# Reading a nanobody interface on a YdhG-like protein

The surface this nanobody covers is one face of a helix and the loop that follows it, a patch where charged side chains lie among small nonpolar ones. It belongs to a bacterial YdhG-like domain-containing protein.

Target sequence: MAKNKTIPTKNSVADFLAGVADPGRRADCIRLAEIMTKETGYEPEMWGTAIVGFGSYDYKYESGHEGSAPLVAFSPRSNAISLYTSIESEEREQLREQLGKHKSGKGCIYISKLSDVNQPVLEKLIKASVKHLRKKYPAPGK

Starting nanobody: QVQLVESGGGLVQAEGSLRLSCLVSGDISNVLFMGWYRQAPGKQREFVARIFSSGSTEYADSVRGRFTISKDNSKKTLYLQMGSLQPEDTAVYYCRLSLLNSYWGQGTQVTVSS

Structure prediction before any mutation:
Amino acid sequence: MAKNKTIPTKNSVADFLAGVADPGRRADCIRLAEIMTKETGYEPEMWGTAIVGFGSYDYKYESGHEGSAPLVAFSPRSNAISLYTSIESEEREQLREQLGKHKSGKGCIYISKLSDVNQPVLEKLIKASVKHLRKKYPAPGK
Amino acid sequence: QVQLVESGGGLVQAEGSLRLSCLVSGDISNVLFMGWYRQAPGKQREFVARIFSSGSTEYADSVRGRFTISKDNSKKTLYLQMGSLQPEDTAVYYCRLSLLNSYWGQGTQVTVSS
Repeated sequence: MAKNKTIPTKNSVADFLAGVADPGRRADCIRLAEIMTKETGYEPEMWGTAIVGFGSYDYKYESGHEGSAPLVAFSPRSNAISLYTSIESEEREQLREQLGKHKSGKGCIYISKLSDVNQPVLEKLIKASVKHLRKKYPAPGK
Repeated sequence: QVQLVESGGGLVQAEGSLRLSCLVSGDISNVLFMGWYRQAPGKQREFVARIFSSGSTEYADSVRGRFTISKDNSKKTLYLQMGSLQPEDTAVYYCRLSLLNSYWGQGTQVTVSS
């Protein structure tokens, strides 16, 4: 079984984002970090080498293997930004259809630039994704 | 590299006001937010207020309605206007620039007498 390669690290988010060569994509990533910080209450953390994540939840497979994942995240790519809203729900899909210009993948959304996105819808999508994950994976003590 | 210098602390009577300043020098092009934190003797450092690049603000519940965070980009200065001060607000106040590099100032003491 492959080990979980995506975990929170002590690596600097600032250093990672400074390394994004395209100034427009770098600015969009800073703006995304602001939006996700405000909507989740968590400050950004590096997950692995390329994912900027917010909050976390713990999961356990049927085999007993355990891991963690961010509640929401993004990753700058060479020609897009990946958004990780890693749940499937009716509400999420309805919001995704209103999001603006994007491409969908398994467990993620790809955008070219943040200006293509309806920000109020993005905010609702983030909130809905967190609500779903907290319902499925309740935080300890609540 | 970035430097933060807090000022404006001091001794003030309960119900009084103070304005803290934080002068920022260096490159701030990747700043997510600027904020104020405080640490009372024997307590953990706690969040007070922050202002994002967009101008949006957030406050701790204990200070909402009494404190106002603002910035002046031309002067590279972050402010905290503190009103209706109570003895429980006594602490060293720290300016912080974006968690992305976790830059902190040296702190400024605020003491509120009853």

Numbering runs sequentially along each chain, with no antibody scheme. Every structure and outcome here comes from a computational model, plausible but untested by experiment.

The target's helix presents Ala33, Glu34, Thr37 and Lys38, mainly to the nanobody's first two binding loops, CDR1 and CDR2. The target's loop supplies Pro44 and Glu43, which forms salt bridges with the binder's Arg50 and Arg96. All mutations are in the binder, and each candidate is compared with the running best.

## 1. Leu32Arg

What happens when a CDR1 leucine becomes a long, positive arginine?

Result: Predicted affinity decreases sharply. Leu32 rests against the target's Ala33, Glu34 and Pro44, whereas the mutant has no reliable placement. Arginine might have paired with Glu34, but its size and charge probably suit this partly nonpolar spot poorly.

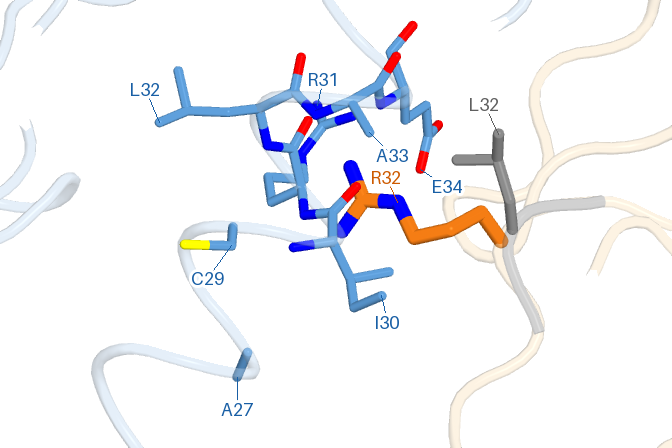
Leu32Arg overlaid on the earlier pose near the target's Ile30, Ala33 and Glu34, with the old side chain gray, the new one orange and target residues blue. The close-ups each come from a single predicted structure, whose polar contacts are dashed; some don't hold up in repeat predictions, and the text doesn't count them.

## 2. Glu58Ile

How does a branched hydrocarbon fare in place of an acid in CDR2?

Result: The mutation is predicted to be strongly deleterious. Glu58 only grazes the target's Lys38, yet with isoleucine the model cannot settle on a complex. A polar side chain may be needed beside that lysine.

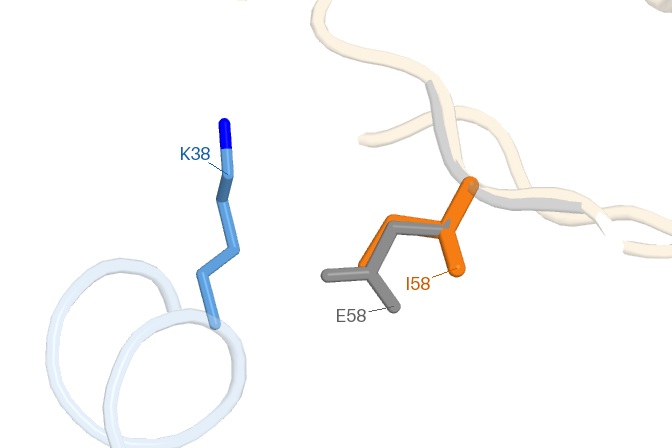
Glu58Ile overlaid on the earlier pose beside the target's Lys38.

## 3. Leu32Met

What if position 32 stays hydrophobic but changes shape?

Result: This candidate comes out far behind in the prediction. Leucine's packing on the target's Ala33, Glu34 and Pro44 gives way to an uncertain pose. Hydrophobicity alone seems insufficient, and the longer, more flexible methionine may fit badly.

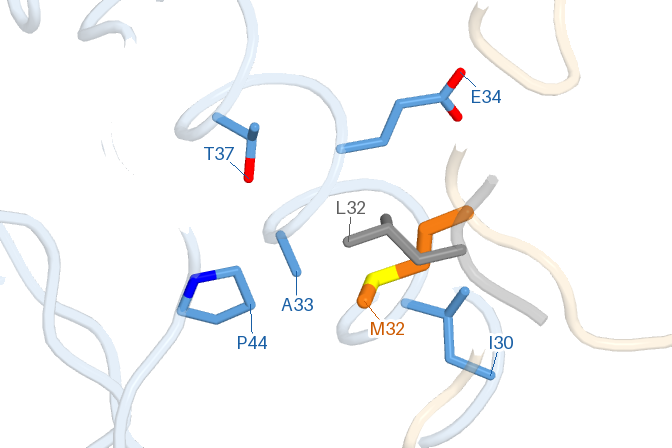
Leu32Met near the target's Ala33, Glu34 and Pro44.

## 4. Asn101His

Does it matter if an amide in CDR3 becomes an imidazole ring?

Result: The change is predicted to weaken binding. Asn101 brushes the target's Ser12, Ala14 and Asp15, and the histidine variant cannot be placed with confidence. Such faint contacts do little to explain the loss.

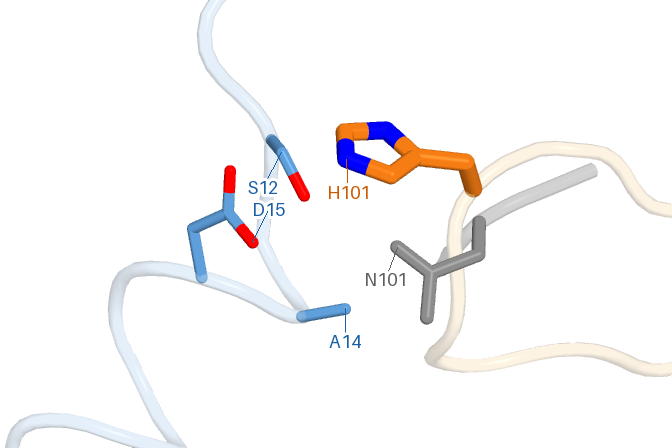
Asn101His overlaid on the earlier pose near the target's Ser12, Ala14 and Asp15.

## 5. Ser54Asn

What follows from exchanging one small polar residue for another in CDR2?

Result: Predicted affinity decreases steeply. Ser54 hydrogen-bonds to the target's Glu34; with asparagine, no dependable pose emerges. An amide can also donate hydrogen bonds, but its different reach may not suit this turn.

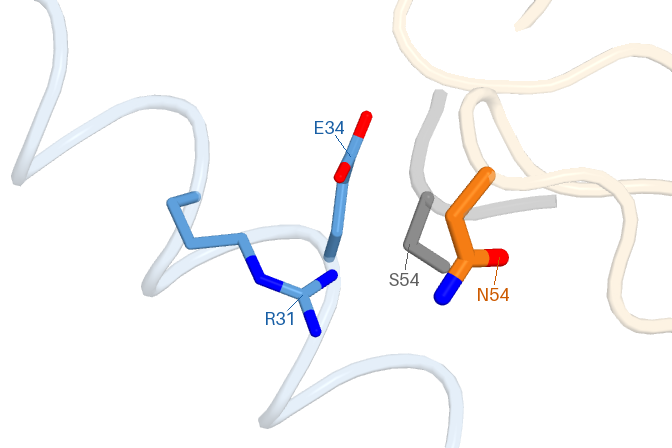
Ser54Asn near the target's Arg31 and Glu34.

## 6. Leu32Gly

And if position 32 has no side chain at all?

Result: The candidate falls behind in the prediction, though less than with arginine or methionine. Nothing replaces leucine against the target's Ala33, Glu34 and Pro44, and the pose becomes uncertain. Perhaps an empty space costs less here than an ill-fitting side chain.

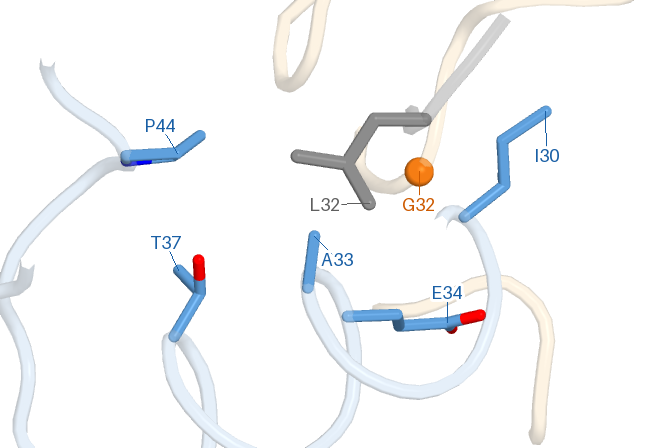
Leu32Gly near the target's Ala33, Glu34 and Pro44.

## 7. Ser54Ala, Leu99Met, Leu100Phe and Asn101Met

What comes of removing a CDR2 hydroxyl while placing larger nonpolar residues in CDR3?

Result: The combination is predicted to be highly deleterious. Beforehand, Ser54 bonds to the target's Glu34, Leu99 lies against Pro44, and Leu100 and Asn101 skim the region around Ala14. Afterward, the model finds no convincing arrangement. No single mutation can be blamed.

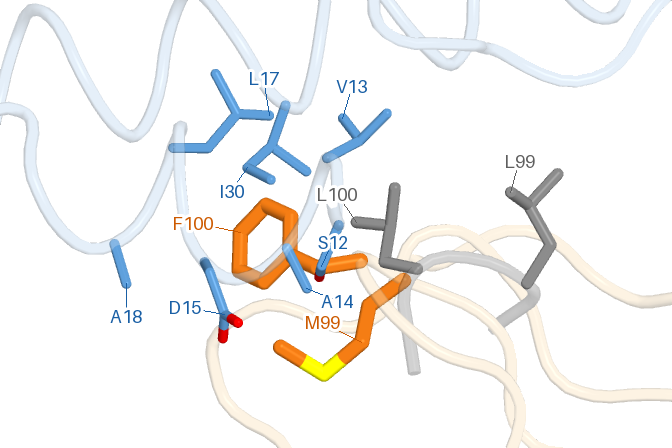
Leu99Met and Leu100Phe overlaid on the earlier pose near the target's Val13, Ala14, Leu17 and Ile30.

## 8. Leu99Asn

How does the design respond when a CDR3 leucine turns polar?

Result: Predicted affinity increases greatly, and this becomes the running best. Leu99 sat against the target's Pro44, while Asn99 makes no lasting contact. The gains lie elsewhere: the binder's Phe33 packs against Thr37, and the backbones of Ser53 and Ser54 hydrogen-bond to Glu34, although Ser56 loses its bond to Lys38. Releasing CDR3 may let the other loops sit better on the helix.

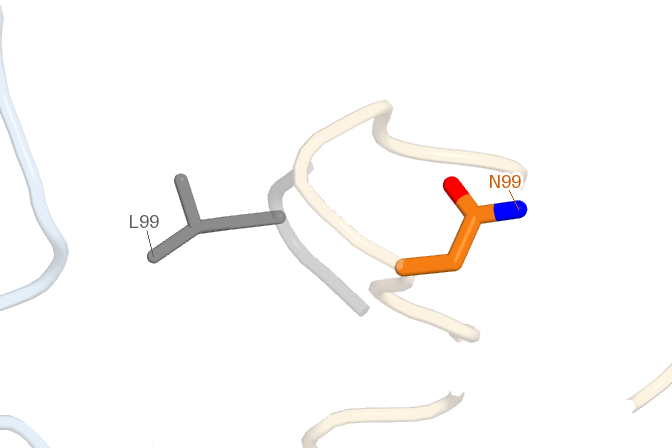
Leu99Asn with the old binder overlaid on the new pose and no target residue close enough to draw.

## 9. Glu58Gln

What if position 58 keeps its shape but loses its charge?

Result: The mutation is predicted to be beneficial and is carried forward with Asn99. In the preceding design, Glu58 forms a salt bridge with the target's Lys38. Glutamine instead hydrogen-bonds to that residue's backbone, while the binder's Ser56 stops packing against it. Unlike glutamate or isoleucine, glutamine can donate a side-chain hydrogen bond, which may be worth more than an exposed ion pair.

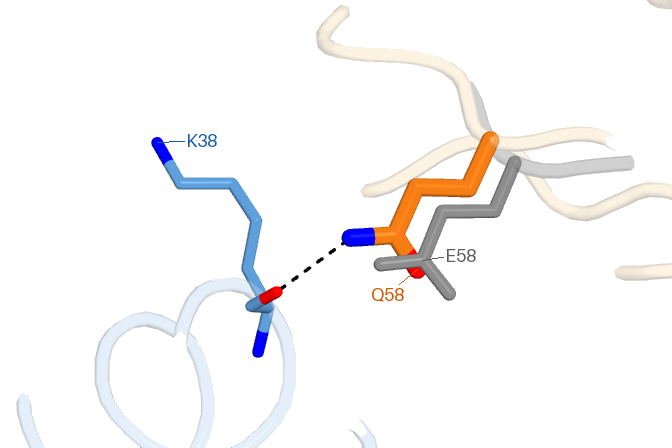
Glu58Gln beside the target's Lys38.

## 10. Arg96Val

What does a short valine do in place of arginine at the base of CDR3?

Result: It is predicted to weaken binding severely. Arg96 forms a salt bridge with the target's Glu43, and the valine variant has no trustworthy pose. Valine offers neither reach nor charge, so this design probably depends on that pairing.

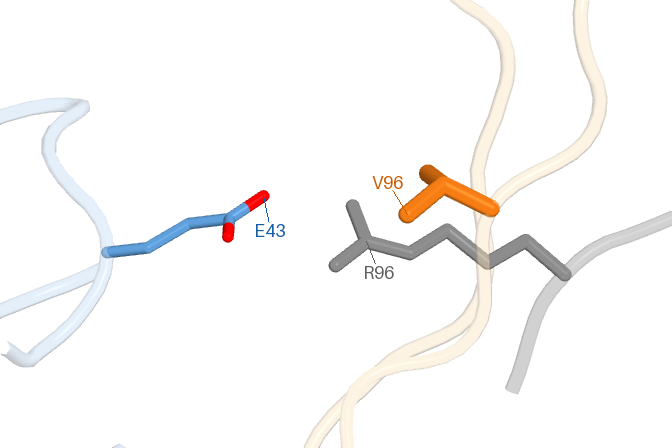
Arg96Val near the target's Glu43.

## 11. Ile28Val

Does trimming one carbon from a CDR1 side chain register?

Result: The mutation is predicted to be neutral, and the running best keeps Ile28. Neither residue touches the target consistently, and their similar branched shapes probably support the loop equally well.

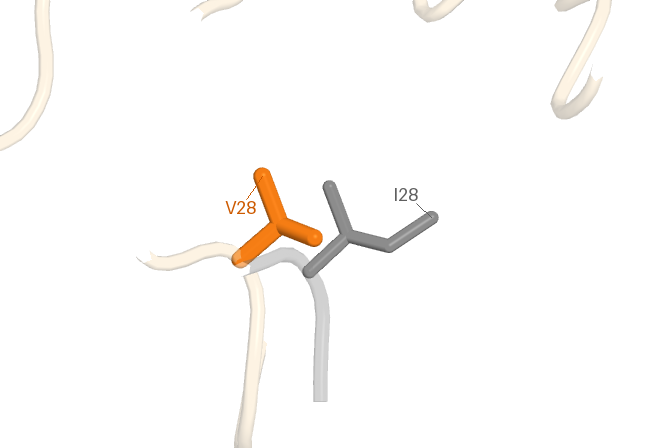
Ile28Val, with no target residue close enough to draw.

## 12. Leu32Ala, Ser98Pro, Asn99Leu and Ser102Asp

What happens when position 32 shrinks while CDR3 gains a proline, a leucine and an acid?

Result: This candidate comes out ahead in the prediction, and all four mutations carry forward. The pose shifts. Ala32 keeps leucine's contact with the target's Glu34 but gives up Ala33. The three CDR3 positions, previously without steady contacts, now reach the target: Pro98 grazes Ala14 and Glu43, Leu99 packs against Ile30 and Ala33, and Asp102 hydrogen-bonds to Ser12, despite the like charge of nearby Asp15.

The binder's framework Tyr37 also gains a hydrogen bond to Glu43, and Phe33 meets Glu34. Meanwhile, Ser54 loses its bonds to Glu34, and Asn30 leaves the target's Ile30. Leu99 thus returns to different neighbors, possibly using room vacated at position 32, but the credit belongs to the set.

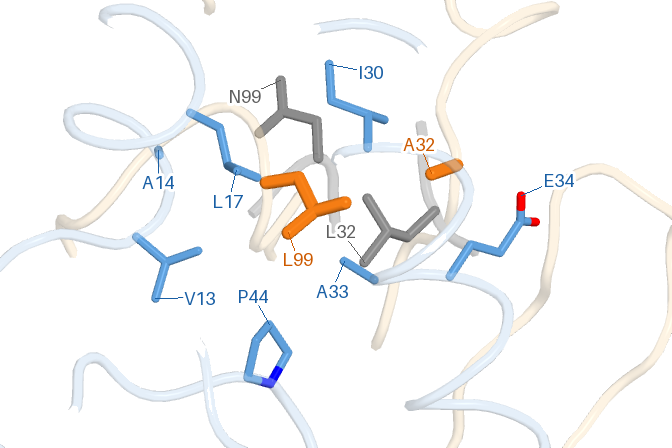
Leu32Ala and Asn99Leu near the target's Ile30, Ala33, Glu34 and Pro44.

## 13. Leu99Phe

How does an aromatic ring fare at position 99?

Result: Predicted affinity decreases markedly. Phenylalanine leaves leucine's partners, the target's Ile30 and Ala33, for Val13, Ala14 and Pro44, adding a backbone hydrogen bond with Val13. The binder shifts, and its Asn30 and Ser54 gain contacts. However, Phe33 and the Ser53 backbone lose their hold on Glu34, and Asp102 its bond to Ser12. The ring seems to pull the binder into a less favorable position.

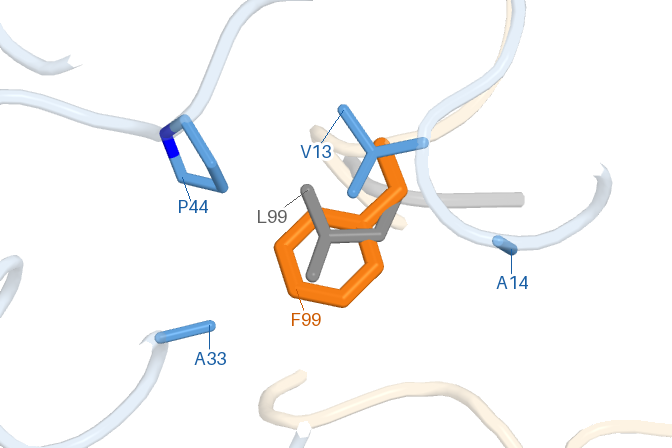
Leu99Phe, with the old binder overlaid on the new pose, near the target's Val13, Ala14, Ala33 and Pro44.

## 14. Phe33Asp, Arg50Lys, Phe52Tyr and Ser53Tyr

What comes of rewriting CDR1 and CDR2 together?

Result: The set is predicted to be strongly deleterious, and no credible pose remains. In the running best, Phe33 and Phe52 cover the target's helix around Glu34 and Thr37, Arg50 pairs with Glu43, and Ser53 bonds to Glu34. Aspartate between two glutamates could be repelled, and tyrosine at 53 could crowd the helix, but these effects cannot be separated.

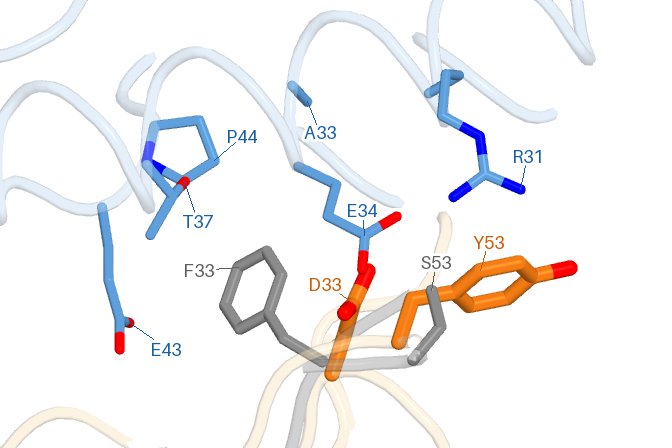
Phe33Asp and Ser53Tyr overlaid on the earlier pose near the target's Glu34, Thr37 and Glu43.

## 15. Ser53Asp

What if a CDR2 serine takes on a negative charge?

Result: The mutation is predicted to weaken binding substantially. Ser53 bonds to the target's Glu34 through both backbone and side chain, whereas aspartate scarcely reaches it, probably because the acids repel. The binder's Ser54, Gln58 and Arg96 gain polar contacts, but Phe33, Ser56 and Leu99 each lose a contact with the helix.

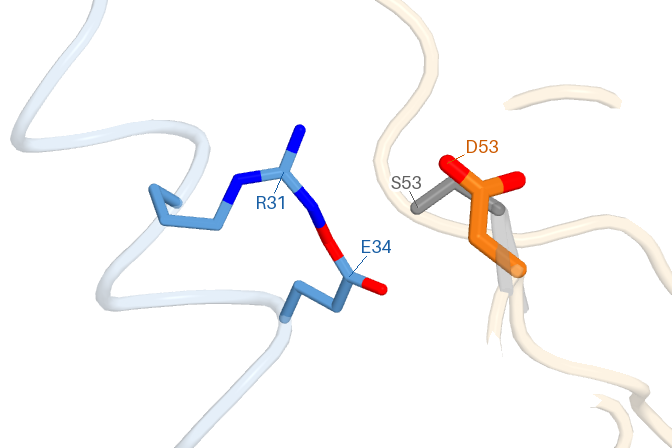
Ser53Asp near the target's Arg31 and Glu34.

## What this target wants

The best design overall is candidate 12, which has a confidently modelled interface and comes out far ahead of the start in the prediction. It carries Leu32Ala, Glu58Gln, Ser98Pro and Ser102Asp, with position 99 back at leucine.

Final nanobody: QVQLVESGGGLVQAEGSLRLSCLVSGDISNVAFMGWYRQAPGKQREFVARIFSSGSTQYADSVRGRFTISKDNSKKTLYLQMGSLQPEDTAVYYCRLPLLNDYWGQGTQVTVSS

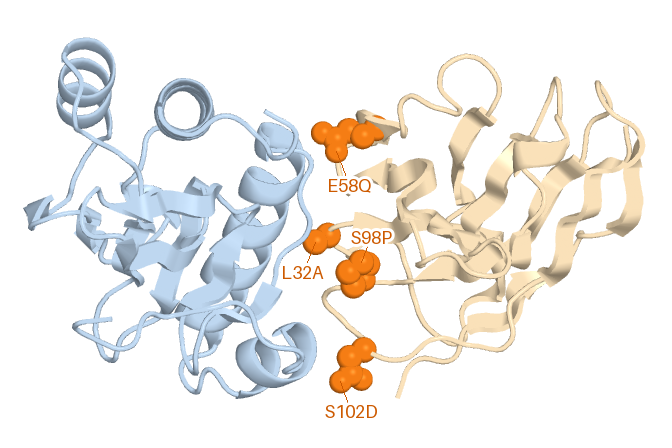
The whole final complex, with the target pale blue, the binder pale orange and side chains that differ from the start as orange spheres.

The predictions favor aromatic cover for the target's helix, supplied by the binder's Phe33 and Phe52, surrounded by well-placed hydrogen-bond donors. Small, neutral Ser53 serves Glu34, while Ser56 and Gln58 serve Lys38. The target's Glu43 takes a positive charge from Arg50 and a hydrogen bond from Tyr37. Arg96 also looks worth keeping, although its salt bridge is absent from the final pose.

Positions 32 and 99 appear to depend on context. Alanine and leucine do well together there, alongside Pro98 and Asp102, with Leu99 against the target's Ile30 and Ala33. The predictions disfavor long side chains or glycine at 32, an acid at 53, asparagine at 54, isoleucine at 58, valine at 96, phenylalanine at 99 and histidine at 101.